Designing a minibinder against a Haloplanus PEP-utilizing enzyme

The starting design is a 92-residue minibinder set against a PEP-utilizing enzyme from Haloplanus, possibly a single domain of it. All structures and binding outcomes here are computed, not measured.

Target: MAEGFHYTGASIINGTSASTGRATGYAHCVEVDLPEGDRLRFEHIHGVENIQEGDIVVMPDLLPAMCEWVDDADGFVVYGEERLTGRGSTYARQLEIPAVIDCPDIQSKVSTGDVLTVDCNAQWVLIHDQETS

Starting design: RSRSQLALKSFRFVFRMFVEDYRETGELDLEELRILRDNFRRTREKLKQAGVRIDDDDFDRVDELFERLESDPGALEEAVDAFEEVYRKYAR

The two are predicted to dock like this:
């Protein structure tokens, strides 16, 4: 039973595990302002400075410039195109931070403040339904 | 979990990627270097915030080499060596 959380169900988003482990925490969805056709650069990503220790960071890609903020996170969900040999996946493995990649559908289903479980053994992200009080 | 140890590992990863990019292309990206220097300064701050007793001279030397690297790519190997000494001393 998950302590401190009460929920009636969960949505499953399947992905590919880039690292090992399991983490549950509040989602922090970085904000992206990417003009159509442009290549993603750090200047297009906003809100990294608001990441809290223990968060699950939801991001399009893990750029090197983001590393100083995401190292406090307990888990990653990468929804852009990421390879297991890519820099973000390698970073997660070397820092031993649970990461699930290849989750394009998560953008439409998760908001900052949602409770997520990143489970690298199951190769999924659980989005927990929160009870209202 | 030790936030300062994760910050050191994180910076080392980023610095190694920067070095690999330079060795592969022969071109030093000044914008990436500026970001790298900002990351190093914040790593230093995270160590201090975690109560790690640091010798400012160690970190100042690395930053001076990063500054020199802006105009002299020949400083790269010295910067790598200086940082690896810092990493060896503080990563535990």
């Amino acid at each position: 039973m998950a302590e401190g959380f009460h929920y009636t169900g969960a949505s499953i988003i399947n992905g590919t595990s880039a690292s090992t482990g399991r983490a549950t925490g509040y989602a922090h969805c970085v904000e992206v302002d990417l003009p159509e056709g442009d290549r993603l650069r750090f200047e297009h990503i906003h809100g990294v400075e608001n990441i809290q220790e223990g968060d699950i960071v939801v991001m399009p890609d893990l750029l090197p410039a983001m590393c100083e903020w995401v190292d406090d996170a307990d888990g990653f969900v990468v929804y852009g195109e990421e390879r297991l040999t890519g820099r973000g996946s390698t970073y997660a493995r070397q820092l031993e931070i649970p990461a699930v990649i290849d989750c394009p559908d998560i953008q439409s289903k998760v908001s900052t403040g949602d409770v997520l479980t990143v489970d690298c053994n199951a190769q999924w992200v659980l989005i927990h339904d929160q009870e209202t009080s | 979990r030790s936030r300062s140890q994760l910050a050191l590992k994180s910076f080392r990863f980023v610095f190694r990627m920067f070095v690999e990019d330079y060795r592969e292309t022969g071109e030093l990206d000044l914008e990436e270097l500026r970001i790298l220097r900002d990351n190093f300064r914040r790593t230093r701050e995270k160590l201090k915030q975690a109560g790690v007793r640091i010798d400012d001279d160690d970190f100042d030397r690395v930053d001076e080499l990063f500054e020199r690297l802006e105009s002299d790519p020949g400083a790269l190997e010295e910067a790598v060596d200086a940082f690896e000494e810092v990493y060896r001393k503080y990563a535990r």

Two binder helices make the contacts. Helix 1 runs from the target's acidic E53 and D72, across C67 and Y91, to R87. Helix 2 lies against the target's E68, W69 and D71.

1. What does R3→A + D21→A, both on helix 1, do to the starting design? Result: It is predicted to impair binding severely. Binder R3 forms salt bridges with target E53 and D72, and binder D21 with target R87. Alanine can make none of these, and no reliable pose emerges. Either loss could be responsible.

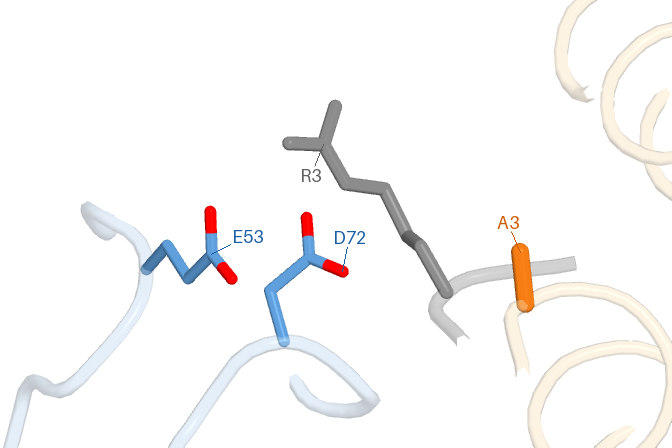
R3→A near target E53 and D72, with the old side chain gray, the new one orange and target residues blue. Dashes in these pictures mark polar contacts in a single prediction; a bond that most other predictions lack is treated as absent in the text.

2. How does L6→I + D38→S, one mutation on each contacting helix, fare? Result: Predicted binding improves greatly, and this variant becomes the running best. Binder L6 only grazes target D71 and L95, whereas I6 rests against D71. Binder D38 has no lasting contact, but S38 hydrogen-bonds to target E68. Removing a negative charge near that glutamate plausibly helps, though neither mutation is tested alone.

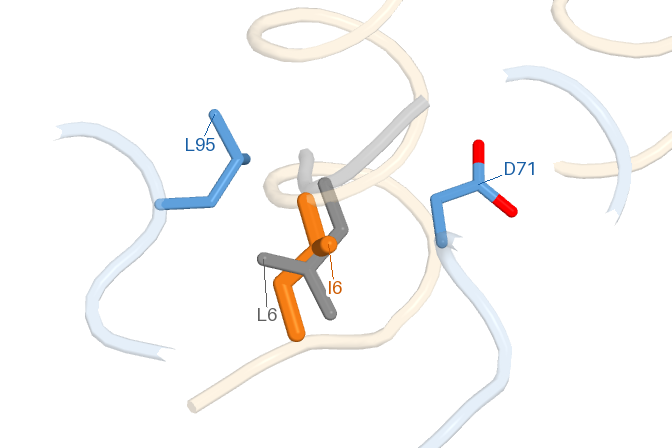
L6→I with target D71 and L95.

3. What about reversing a charge on helix 1 with R3→E? Result: This is predicted to impair binding sharply. Binder R3 lies against target E53 and D72, bonds to the D72 backbone and pairs with D74. E3 keeps none of this, and the pose shifts. The acidic patch probably repels glutamate.

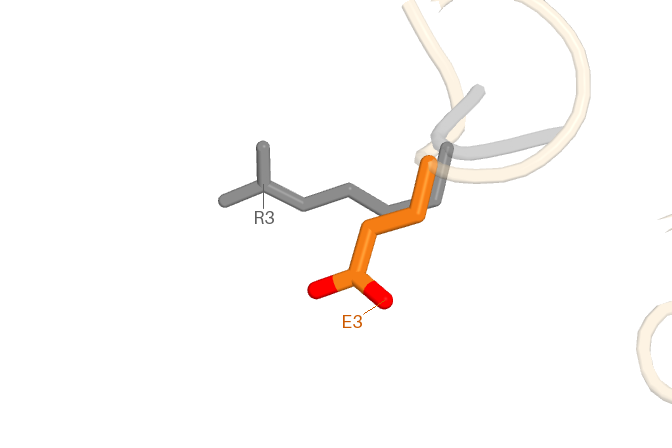
R3→E, with the old binder laid onto the new pose.

4. What follows from F13→L + D21→N on helix 1? Result: Modelled binding is much impaired. Binder F13 sits against target T90, Y91 and Q94, while the smaller leucine touches Q94 and L95 instead. Neutral N21 loses the salt bridge to target R87. Both aromatic packing and charge pairing go, so the cause may be shared.

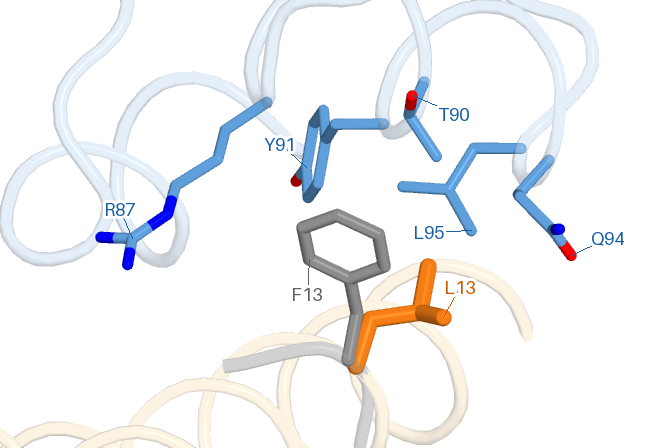
F13→L with target R87, T90, Y91, Q94 and L95.

5. And I35→V + R42→S on helix 2? Result: The pair is predicted to impair binding heavily. Binder R42 lies along target E68 and W69, bonds to the E68 backbone and pairs with D72; short S42 holds nothing steadily. The pose shifts, and binder V35 touches target F42 and W69 as well as A65, while binder R3 loses its contacts with target E53 and D72.

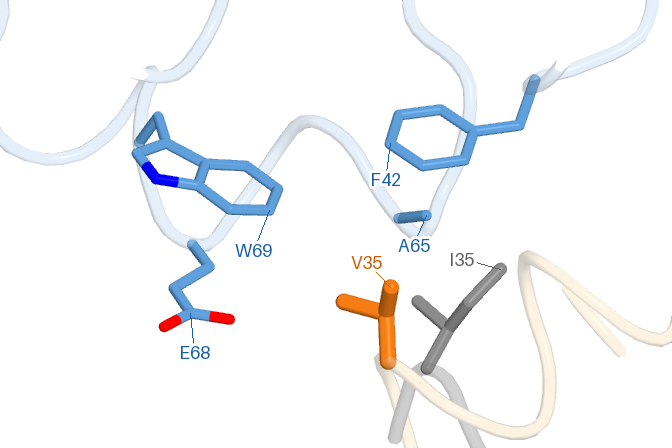
I35→V with target F42, A65, E68 and W69.

6. How does helix 2 take S38→E + R42→Y? Result: Predicted binding is badly impaired, with no dependable pose. Glutamate puts a negative charge where binder S38 hydrogen-bonds to target E68, and tyrosine cannot reproduce the arginine's salt bridge to target D72. Both seem poorly matched to an acidic surface.

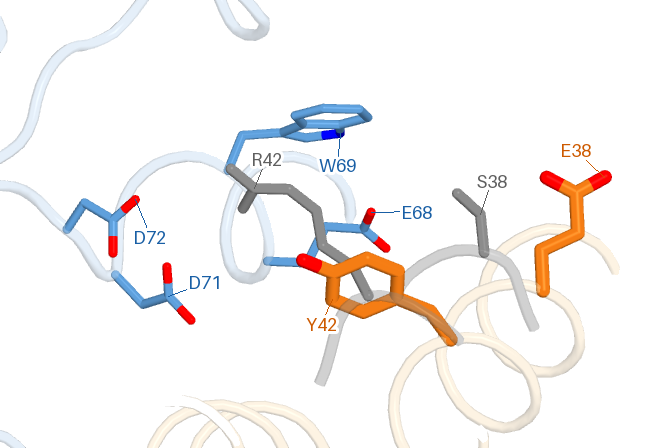
R42→Y and S38→E with target E68, W69, D71 and D72.

7. What happens with R3→Y + K46→H, on helices 1 and 2? Result: The variant is predicted to impair binding greatly and cannot be placed with confidence. Binder K46 pairs with target D71 and D72 and bonds to the E68 backbone. Histidine is shorter and mostly uncharged, and tyrosine removes R3's charge too, probably leaving the target's acids short of partners.

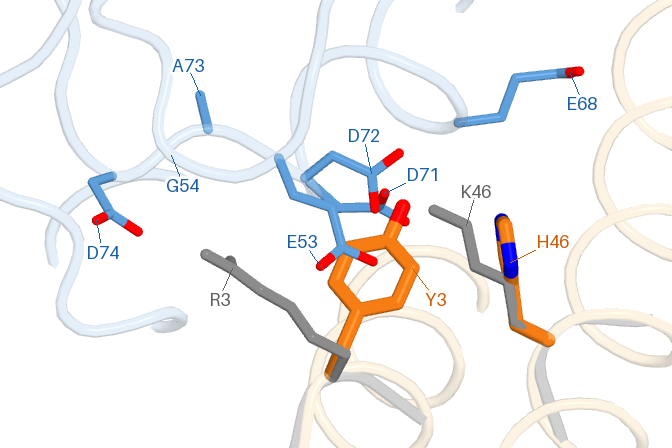
R3→Y and K46→H laid onto the earlier pose, with target E53, G54, E68, D71, D72, A73 and D74.

8. Where does V14→I + R42→I, again spanning both helices, lead? Result: Computed binding is strongly impaired, and the pose is uncertain. Binder V14 fits against target P64 and C67, where isoleucine adds a carbon. I42 has neither arginine's charge nor its side-chain hydrogen bonding. That loss could be enough, so the effect of I14 remains unknown.

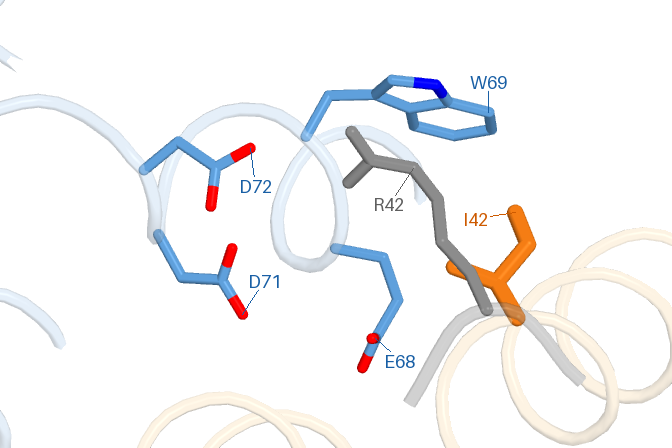
R42→I with target E68, W69, D71 and D72.

9. What of F13→H + D21→W on helix 1? Result: It is predicted to impair binding severely, leaving no trustworthy pose. Histidine offers a smaller, more polar ring to target T90, Y91 and Q94, and bulky tryptophan cannot form a salt bridge with target R87. Their effects cannot be separated.

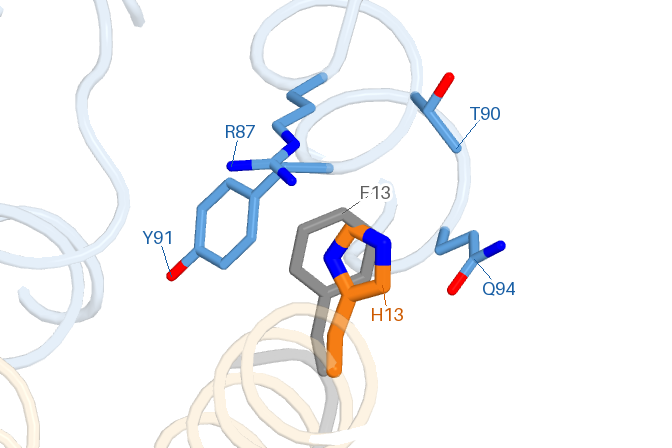
F13→H laid onto the earlier pose, with target R87, T90, Y91 and Q94.

10. How does A7→I + F13→M, on the same helix, compare? Result: Expected binding is markedly impaired. Binder A7 just brushes target D71, and I7 finds no stable contact. Flexible M13 keeps target Y91 and Q94 but loses T90, while binder R3 loses its packing on target E53 and D72. Phenylalanine may fit this site better, but each replacement of it comes with a second mutation.

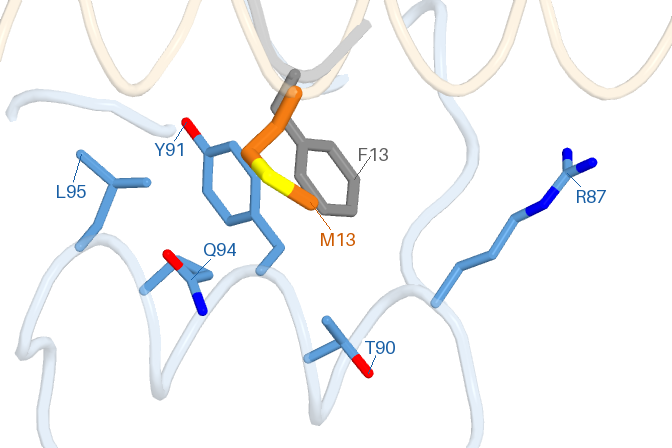
F13→M with target R87, T90, Y91, Q94 and L95.

11. What does Q49→K + V86→I, on helices 2 and 4, bring? Result: It is predicted to improve binding and is carried forward as the running best. Neither binder position holds a steady target contact before or after, so the contacts do not explain the gain. Added positive charge or better packing within the binder are only possibilities.

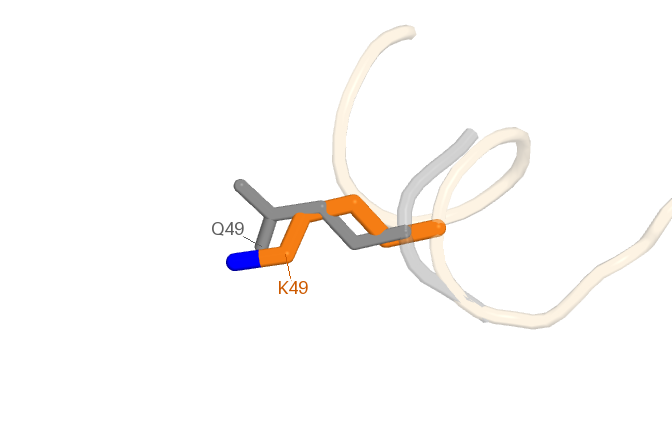
Q49→K, with no target residue close enough to be drawn.

12. What about N39→D + R42→K on helix 2? Result: Predicted binding is greatly impaired, and no convincing pose is found. Binder N39 rests on target E68, which aspartate would likely repel. Lysine keeps R42's charge but lacks the flat, branched tip that may suit target E68 and W69. With both changed, whether lysine alone would serve stays open.

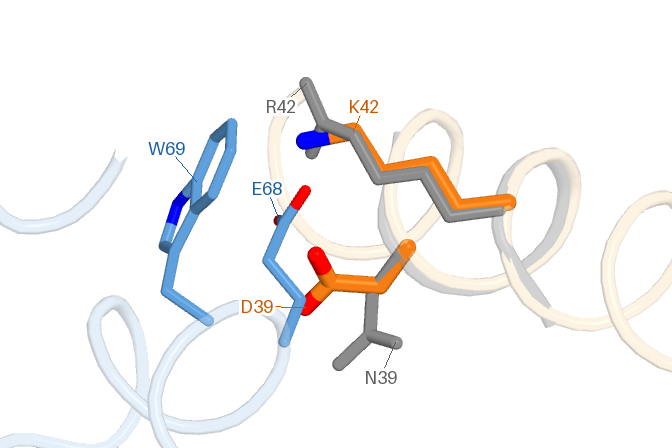
R42→K and N39→D laid onto the earlier pose, with target E68 and W69.

13. How does I35→H on helix 2 fare by itself? Result: The mutation is predicted to improve binding and joins the running best. Old and new side chains both rest on target A65, so no new contact accounts for it. A more polar residue may suit this spot near target E68.

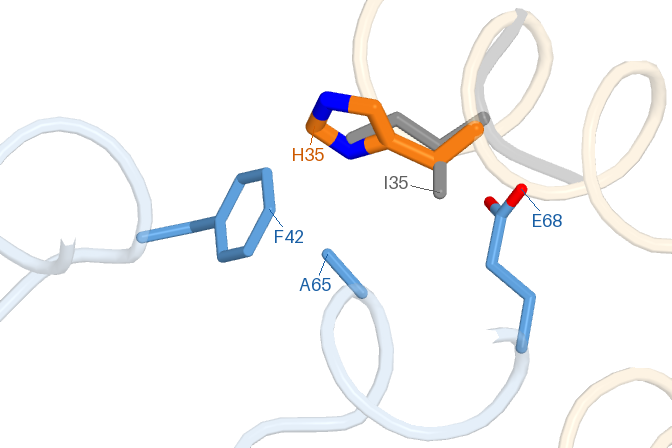
I35→H with target F42, A65 and E68.

14. And E20→L on helix 1? Result: Predicted binding is essentially unchanged, and the running best keeps E20. In that design binder E20 forms a salt bridge with target R87, whereas leucine makes no lasting contact. The bridge seems dispensable, perhaps because binder D21 can pair with the same arginine.

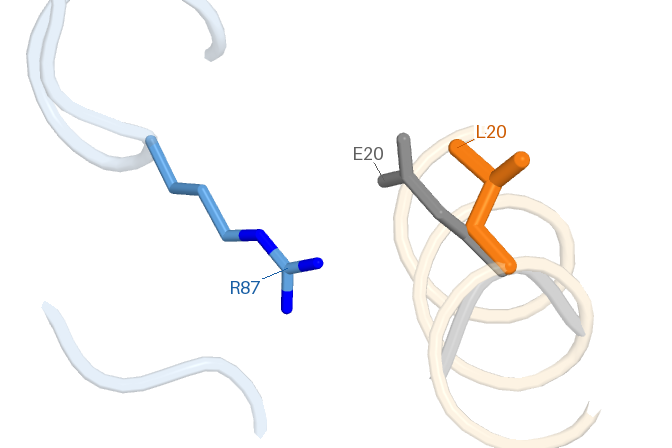
E20→L with target R87.

15. What comes of R3→E + R42→F, one on each contacting helix? Result: Together they are predicted to impair binding drastically, with no credible pose. Binder R3 pairs with target E53 and D74, and binder R42 with target E68 and D72. Neither replacement can do so, and the outcome agrees with that of R3→E alone.

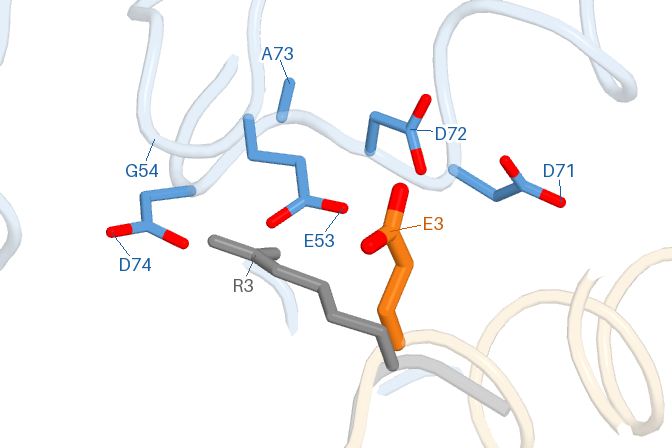
R3→E laid onto the earlier pose, with target E53, G54, D71, D72, A73 and D74.

16. What does R42→W do alone on helix 2? Result: It is predicted to impair binding severely, and the pose becomes unreliable. Tryptophan offers a broad surface to target W69 but cannot form salt bridges with target E68 and D72. This single mutation shows that position 42 matters in its own right, probably through arginine's charge and shape.

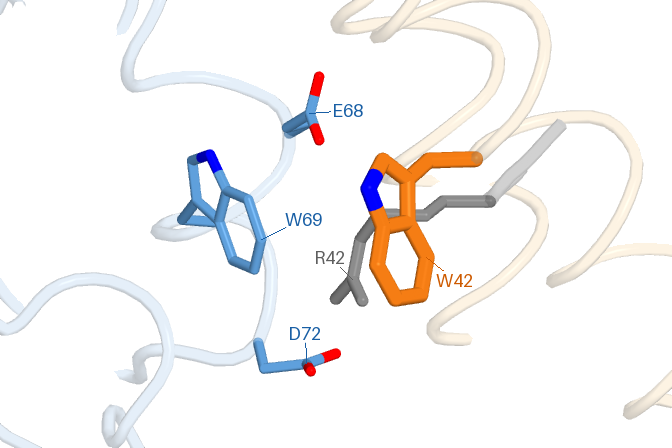
R42→W with target E68, W69 and D72.

The overall best is variant 13, which carries L6→I + I35→H + D38→S + Q49→K + V86→I. It has a confidently modelled interface and is predicted to bind far better than the starting design.

Final design: RSRSQIALKSFRFVFRMFVEDYRETGELDLEELRHLRSNFRRTREKLKKAGVRIDDDDFDRVDELFERLESDPGALEEAVDAFEEIYRKYAR

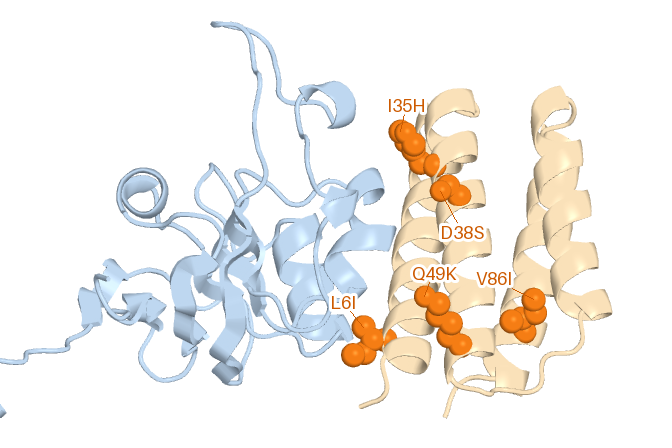
The final complex, with the target pale blue, the binder pale orange and side chains that differ from the start as orange spheres.

What does this target want? The predictions favor long, positively charged binder side chains facing its acids: R3 at target E53 and D74, R42 at E68, W69 and D72, and K46 at D71 and D72. The evidence is firmest for the two arginines, each tested alone. Along helix 1, they favor keeping aromatic F13 against target T90, Y91 and Q94 and acidic D21 opposite target R87, although both are only changed alongside other mutations. Binder S10, never varied, hydrogen-bonds to target Y91 and the C67 backbone. The favored design also has I6 against target D71, H35 against A65 and small, neutral S38 beside E68, while binder E20 appears optional. The predictions argue against acids at binder positions 3, 38 and 39, and against trading the interface arginines for short, aliphatic or aromatic side chains.